# Tuning a minibinder against a Pseudoalteromonas glutaredoxin domain-containing protein

The target is a glutaredoxin domain-containing protein from Pseudoalteromonas.

Target sequence: MNIIKYLALFVVTLGLGWFGGTYGLQAVQNIFASQQIEKGDYALYGINEQTQVKLYTTQWCPFCKKATEYLVSRKIEFIKVDIEKNPEALKEFEALGGEVLPIILVSDGLIRGFNEAALESQLKSKNLL

Starting binder: DIEKILIINFYVTFYFQVLENLLDQGPIRDDRKDYEYYYYLKKRVREIHIKAHIIILIILLNQ

The predicted pose of the binder on its target:
Amino acid sequence: MNIIKYLALFVVTLGLGWFGGTYGLQAVQNIFASQQIEKGDYALYGINEQTQVKLYTTQWCPFCKKATEYLVSRKIEFIKVDIEKNPEALKEFEALGGEVLPIILVSDGLIRGFNEAALESQLKSKNLL
Amino acid sequence: DIEKILIINFYVTFYFQVLENLLDQGPIRDDRKDYEYYYYLKKRVREIHIKAHIIILIILLNQ
Repeated sequence: MNIIKYLALFVVTLGLGWFGGTYGLQAVQNIFASQQIEKGDYALYGINEQTQVKLYTTQWCPFCKKATEYLVSRKIEFIKVDIEKNPEALKEFEALGGEVLPIILVSDGLIRGFNEAALESQLKSKNLL
Repeated sequence: DIEKILIINFYVTFYFQVLENLLDQGPIRDDRKDYEYYYYLKKRVREIHIKAHIIILIILLNQ
């Protein structure tokens, strides 16, 4: 009887800690999401009326995989370029700052890394989500 | 006592989840060496996290 109680309390507190750590971080990131979007003119990188979303990636990058899964799960049309296989994509990546993977261009916004809150905010503001 | 053990379990899980999620966001200067280091570090952190919970569970069950 007490063993079942202790196991239940262990699982509950483990769950609370997991949700607190996960959603606490997300809540802070959501509050600052609009500050993470670098506004600019990205037409030189291929952004136009038909191509509103562009993702700079590598094959080994787990955050690039997460960004791809996010865009696919939301049925968002995007161009994905691999900076290790495409020398022009590497030049674009370096011109955009080149320090963080992925780099995501959404219309007039640049997002460094997979910042889900910033990506969602920018997509909604441009009526792409 | 049991309350302190449960509070420790909460904080261990909370801080490890924050750390693991931050590691998922990647390094500031992203090249292959930095990525491979962060992947190894994430795996290492997860192993330590699991061991910490096993120890907490054993202590709790001995109450």

Every structure and binding outcome here is a prediction from a modelled interface, not a measurement.

## The binder's helices and the loop between them

The first step makes two swaps in the binder, p.Gln17Tyr and p.Leu60Ile. In our computational screen, the pair is predicted to weaken binding. In the parent sequence, meaning the best design so far, Gln17 on helix 1 rests against target Trp18 and Gly21, while Leu60 on helix 2 meets target Tyr6 and Phe10. The variant cannot be placed reliably, so its contacts are unknown. Either tyrosine's bulk or isoleucine's branching could spoil the fit, and neither swap is kept.

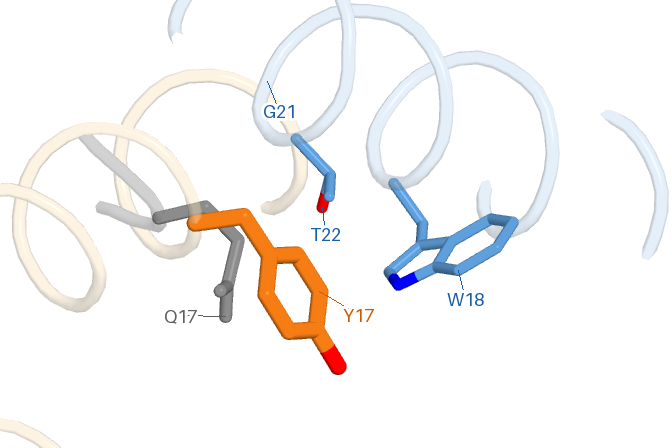
The p.Gln17Tyr swap near target Trp18, Gly21 and Thr22, with the old side chain gray, the new one orange and target residues blue. Dashes in these pictures mark polar contacts in a single prediction; the text goes by what most predictions agree on, which may be fewer bonds.

Next is p.Asp31Lys, in the binder's loop. Our model suggests that it does not affect recognition of the target. Both side chains only graze target Trp60, which may be why reversing the charge matters so little. New contacts appear elsewhere, including a hydrogen bond from binder Gln17 to target Trp18, but bring no clear benefit, and the parent sequence stays.

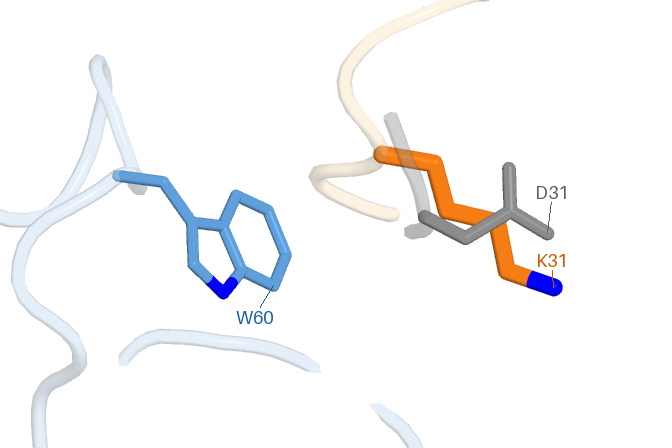
The p.Asp31Lys swap beside target Trp60.

Step three combines p.Phe14Tyr and p.Leu57Arg. All told, this variant is predicted to bind more weakly, and it is dropped. Binder Phe14 lies over target Gly17, Gly20 and Gly21, where the lack of side chains leaves room for a ring, and binder Leu57 touches target Phe10. No dependable pose emerges, but a hydroxyl or a charge would plausibly be costly to bury at these sites.

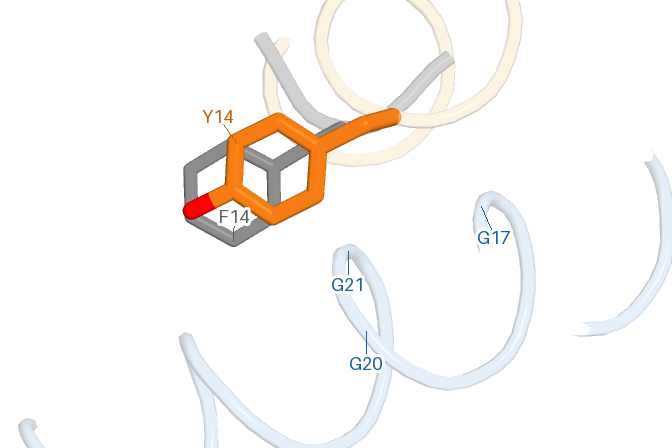
The p.Phe14Tyr swap with target Gly17, Gly20 and Gly21.

The variant carrying p.Gln17Asn and p.Asp31Lys probably binds as strongly as the parent sequence, by our prediction. Binder Asn17 gives up target Gly21 but still leans on target Trp18, hydrogen bonding to its backbone and to target Thr22. Binder Lys31 again only brushes target Trp60. A shorter amide seems acceptable at position 17, though neither swap is adopted.

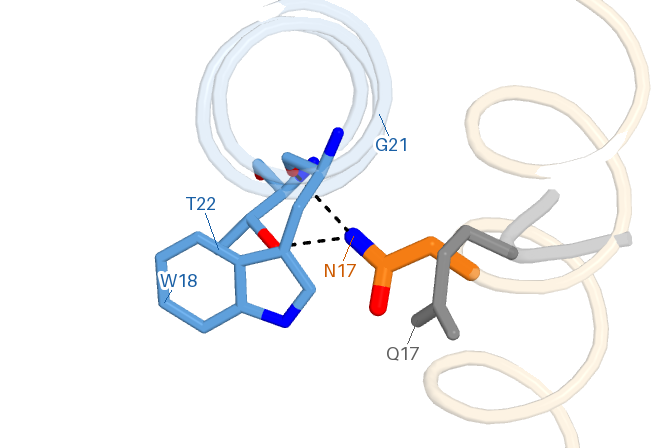
The p.Gln17Asn swap with target Trp18, Gly21 and Thr22.

Step five brings p.Thr13Ile, p.Phe14His, p.Arg32Leu and p.Ile56Gln. Our screen predicts much weaker binding, so the set is discarded. In the parent sequence, Thr13 nestles against target Leu14, Gly17 and Trp18, next to the glycines under binder Phe14. Binder Arg32 lies on target Trp60 and forms a salt bridge with target Glu84, and binder Ile56 meets target Phe10. Leucine cannot keep that bridge, and histidine and glutamine make hydrophobic sites more polar. With no trustworthy pose and so many swaps, none can be singled out.

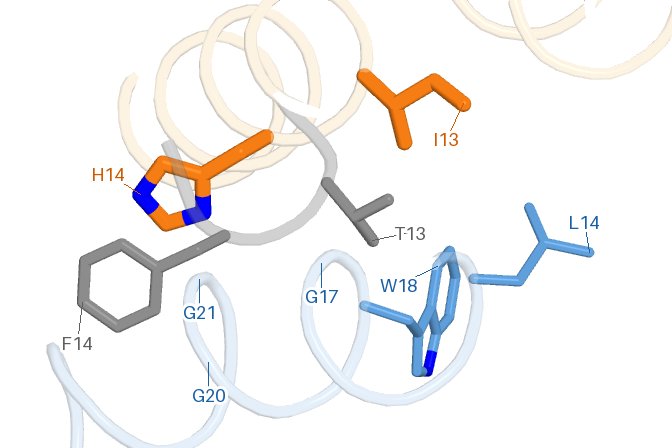
The p.Phe14His and p.Thr13Ile swaps with target Leu14, Gly17, Trp18, Gly20 and Gly21.

## The entrance to the loop

Step six pairs p.Gln25Leu with p.Gly26Ile, and our model suggests that they hinder recognition of the target. Binder Gln25 hydrogen bonds to target Gln29, which a leucine side chain cannot do. Binder Gly26 only skims target Phe63, but may allow a backbone turn that isoleucine resists. The variant's placement is too uncertain to test either idea, and the parent sequence stands.

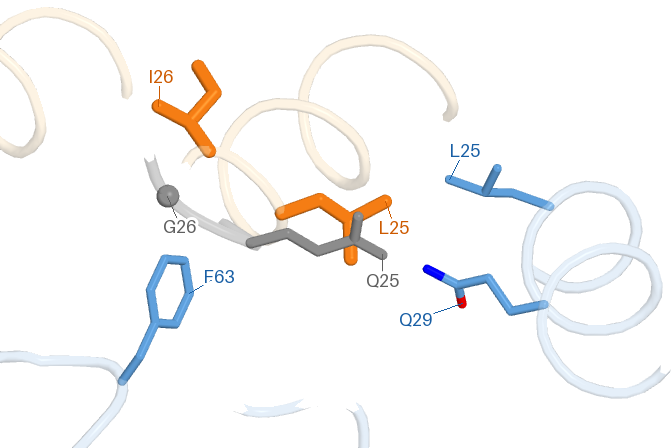
The p.Gln25Leu and p.Gly26Ile swaps with target Leu25, Gln29 and Phe63.

Then comes p.Gln25Phe alone. On balance, this variant is expected to bind more weakly, and it is not kept. It also lacks a reliable pose, but this time the cost belongs to binder position 25. Losing the hydrogen bond to target Gln29 is a reasonable explanation, although the ring may also be too large.

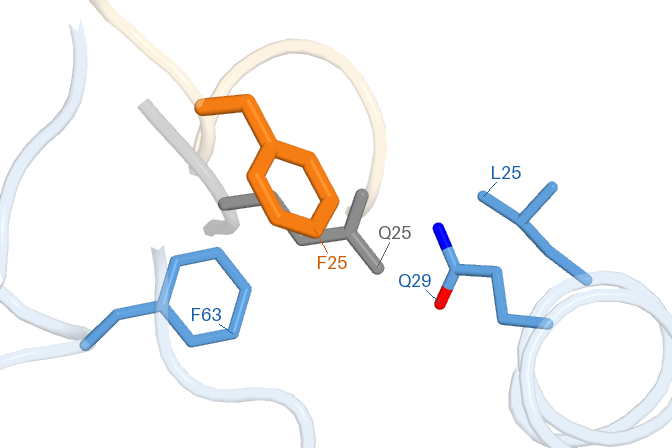
The p.Gln25Phe swap with target Leu25, Gln29 and Phe63.

## Helix 1 and its neighbours

The variant with p.Ile2Leu, p.Asn9Tyr, p.Ile28Gly and p.Leu57Ser probably binds far less strongly, according to the model, and is set aside. Binder Asn9 sits against target Phe10 and hydrogen bonds to its backbone and to target Thr13, an arrangement tyrosine is unlikely to reproduce. Binder Ile2 and Leu57 cover target Tyr6 and Phe10 respectively, while binder Ile28 has no consistent partner. Serine would offer less hydrophobic surface and glycine could loosen the loop, but without a settled pose these remain guesses.

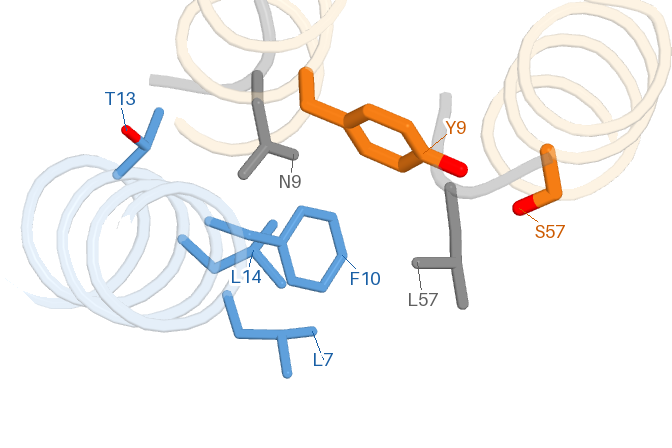
The p.Asn9Tyr and p.Leu57Ser swaps with target Leu7, Phe10, Thr13 and Leu14.

Step nine trades amide and acid through p.Asn9Asp and p.Asp24Asn. In our screen, the pair is predicted to weaken binding and is dropped. The shapes hardly change, so charge or hydrogen bonding is the likelier cause, though there is no credible pose to inspect. The Asp9 side chain cannot donate a hydrogen bond to the backbone of target Phe10, and Asn24 cannot keep the salt bridge with target Lys66.

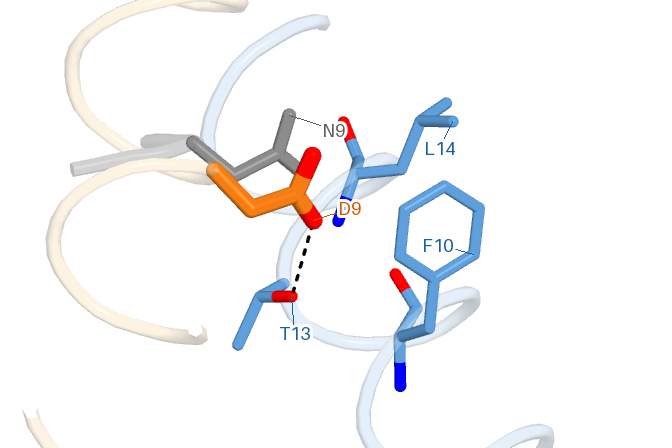
The p.Asn9Asp swap with target Phe10, Thr13 and Leu14.

For p.Tyr11Leu, our model suggests essentially no effect on recognition. Neither side chain at this helix 1 position holds a steady contact with the target, and binder Phe14 loses touch with target Gly17 at no evident cost. The parent sequence is retained.

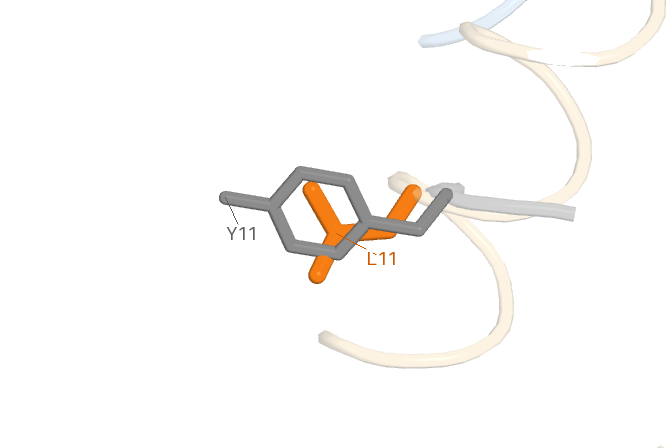
The p.Tyr11Leu swap, with no target residue close enough to draw.

Step eleven combines p.Phe14Thr, p.Gln25Ile, p.Arg32Ile and p.Leu57Tyr. All told, the variant is predicted to bind much more weakly, and it goes no further. It removes the ring over the target's glycines, the amide that bonds to target Gln29 and the charge paired with target Glu84, while enlarging a side chain beside target Phe10. Any of these could matter, and the model finds no convincing arrangement for the complex.

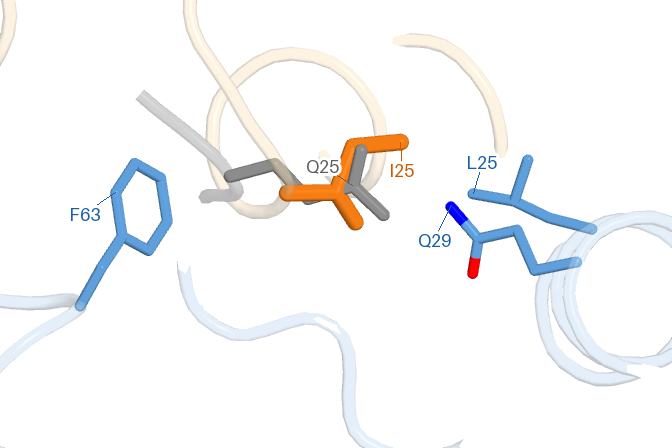
The p.Gln25Ile swap, with the variant laid onto the earlier design's pose, near target Leu25, Gln29 and Phe63.

## The middle of the loop and the flanking helices

The variant with p.Arg29Met and p.Asp30Tyr probably binds more strongly, by our prediction, and becomes the parent sequence. Binder Asp30 lies against target Val100 and Leu101, with a main-chain hydrogen bond to target Glu99. Its replacement, Tyr30, reaches target Ile83 and Phe93, a hydrophobic patch that should suit an aromatic ring. Binder position 29 makes only glancing contact around target Glu99 with either residue. That points toward the tyrosine, but no variant separates the two swaps.

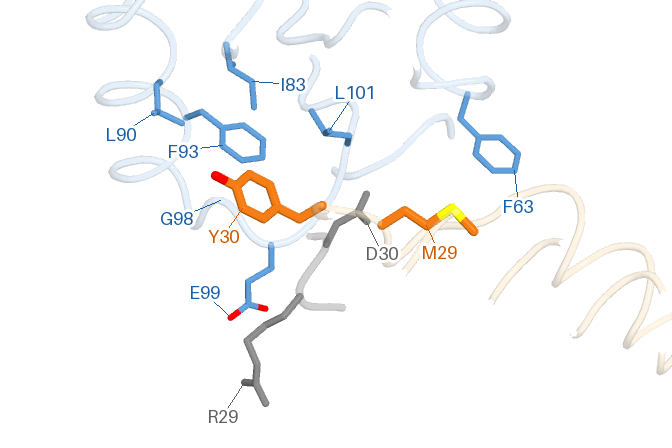
The p.Asp30Tyr and p.Arg29Met swaps with target Phe63, Ile83, Leu90, Phe93, Gly98, Glu99 and Leu101.

On helix 2, p.Lys43Asp is predicted by our screen to leave binding about unchanged. Neither residue engages the target consistently, which fits a site indifferent to charge. The swap is not carried forward.

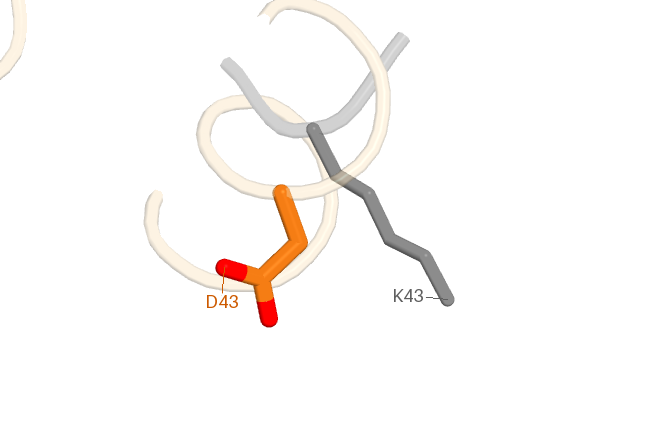
The p.Lys43Asp swap, with no target residue near enough to show.

Step fourteen removes a hydroxyl on helix 1 with p.Tyr15Phe. Our model suggests that this enhances recognition, and it joins the parent sequence. Neither ring has a lasting target contact, so local contacts do not explain the gain. Farther along the binder, Asp24 now presses against target Lys66, Gln25 hydrogen bonds to the backbone of target Glu116, and Gly26 pairs backbone to backbone with target Phe114. The swap may help indirectly by changing how the loop sits.

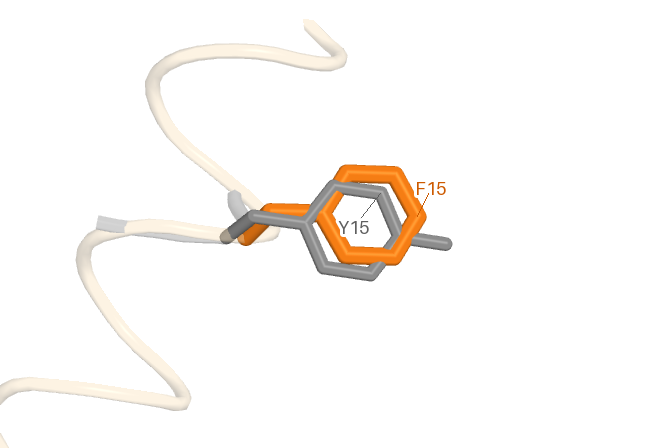
The p.Tyr15Phe swap, with no target residue within drawing range.

Next come p.Gln17Leu, p.Val18Tyr, p.Asn21Tyr and p.His53Ala. Taken together, they are expected to weaken binding greatly, and none is kept. In the current parent sequence, Gln17 and Asn21 hydrogen bond to target Trp18 and Thr22 respectively, Val18 rests on target Gly21, and His53 meets target Phe10 and Leu14. The variant's pose is unresolved, but lost hydrogen bonds, crowding by the tyrosines and a gap left by alanine are all plausible causes.

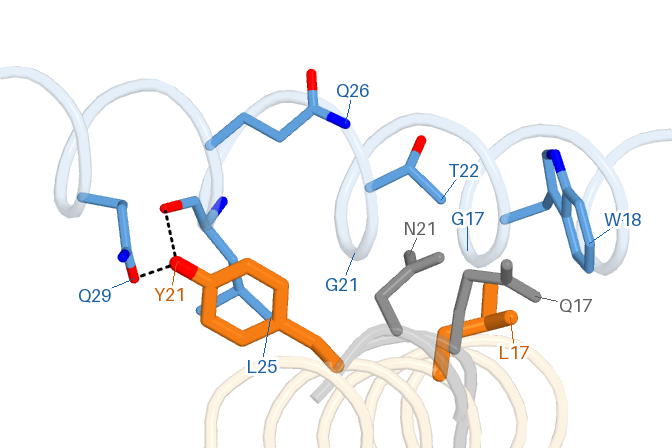
The p.Gln17Leu and p.Asn21Tyr swaps with target Gly17, Trp18, Gly21, Thr22, Leu25, Gln26 and Gln29.

The variant combining p.Tyr11Leu, p.Pro27Ala, p.Met29Ser and p.His49Arg probably binds more strongly, the model indicates, and all four swaps enter the parent sequence. Their own contacts change little: Leu11 still has no steady partner, Ala27 keeps proline's contact with target Val100, Ser29 remains peripheral, and Arg49 just reaches target Trp18.

Elsewhere, binder Ile28 gains packing against target Trp60 and Cys61, as does binder Gln25 against target Glu116. Binder Phe14, Asn21 and Arg32 lose their respective contacts with target Gly17, Thr22 and Trp60. Replacing proline might let the loop settle closer, but the credit belongs to the whole set.

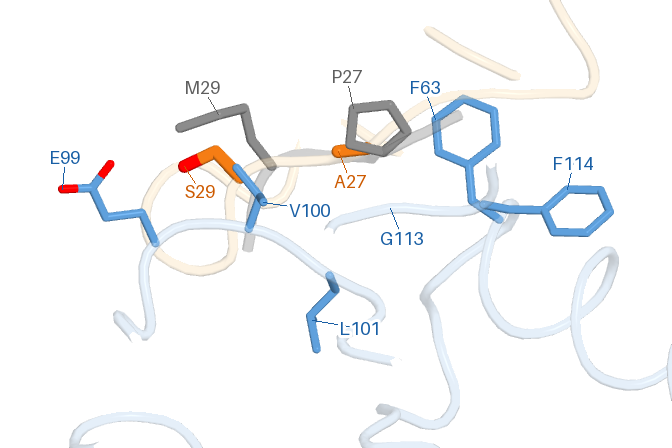
The p.Pro27Ala and p.Met29Ser swaps with target Phe63, Glu99, Val100, Leu101, Gly113 and Phe114.

Step seventeen pairs p.Gly26Met with p.Leu61Ile. In our screen, they are predicted to weaken binding sharply, and the parent sequence stays. Binder Ile61 touches target Leu7 just as leucine does. Binder Met26 finds target Phe63 but forfeits glycine's backbone bond to target Phe114, while neighbouring Gln25 loses its packing against that residue and its bond to target Glu116. Binder Asp24 trades packing on target Lys66 for a backbone hydrogen bond. A disturbed loop looks the likelier cause, although the swaps are not tested apart.

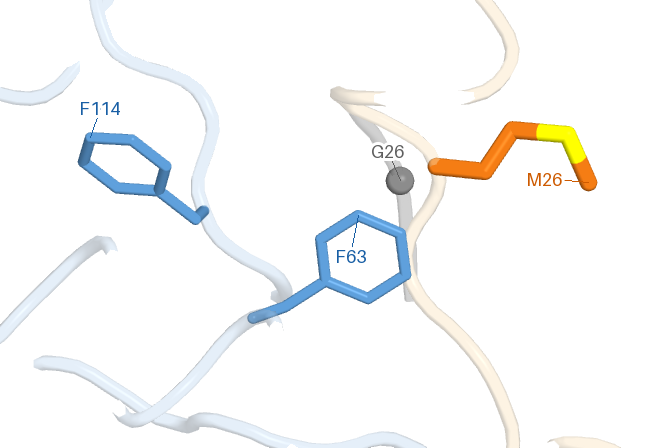
The p.Gly26Met swap with target Phe63 and Phe114.

## The whole interface

The best design comes from step sixteen and is predicted to bind far more strongly than the start. Relative to that start, it carries p.Tyr11Leu, p.Tyr15Phe, p.Pro27Ala, p.Arg29Ser, p.Asp30Tyr and p.His49Arg.

Final binder: DIEKILIINFLVTFFFQVLENLLDQGAISYDRKDYEYYYYLKKRVREIRIKAHIIILIILLNQ

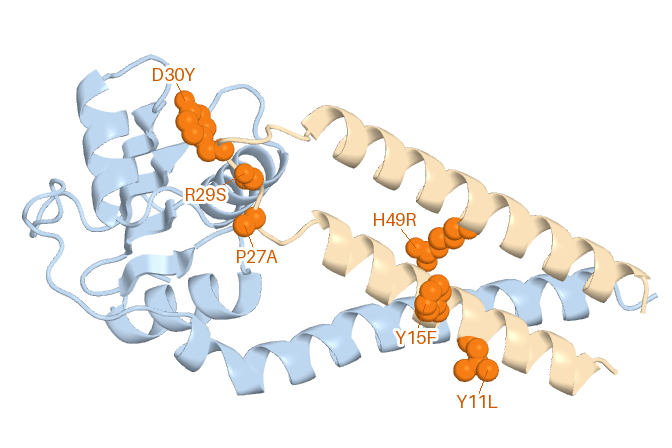
The final complex, with the target pale blue, the binder pale orange and side chains that differ from the start as orange spheres.

Along the target's N-terminal helical stretch, the predictions favor keeping a hydrophobic face: binder Phe14 over target Gly20 and Gly21, and binder Ile56, Leu57 and Leu60 around target Phe10. Amides supply hydrogen bonds alongside it, with asparagine at binder position 9 and glutamine or asparagine at 17.

In and beside the loop, they favor an acid at binder position 24 for target Lys66, glutamine at 25 for target Gln29 and Glu116, and glycine at 26 for the backbone of target Phe114. Binder Ile28 lies against target Trp60 through Phe63, and binder Tyr30 sets its ring against target Ile83 and Phe93. Their backbones pair with target Leu101 and Glu99 respectively. Binder Lys33 now supplies the positive charge for target Glu84, and binder Tyr35, Tyr38 and Tyr39 gather around target Pro62.

Away from direct contact, the predictions prefer phenylalanine to tyrosine at binder position 15 and tolerate the swaps tried at 11, 31 and 43. They argue against a hydrophobic replacement for binder Gln25. Less certainly, since the evidence comes from combined swaps, they also discourage bulk at binder position 26, loss of the amides at 9 and 17, and more polar side chains at 14, 56 and 57.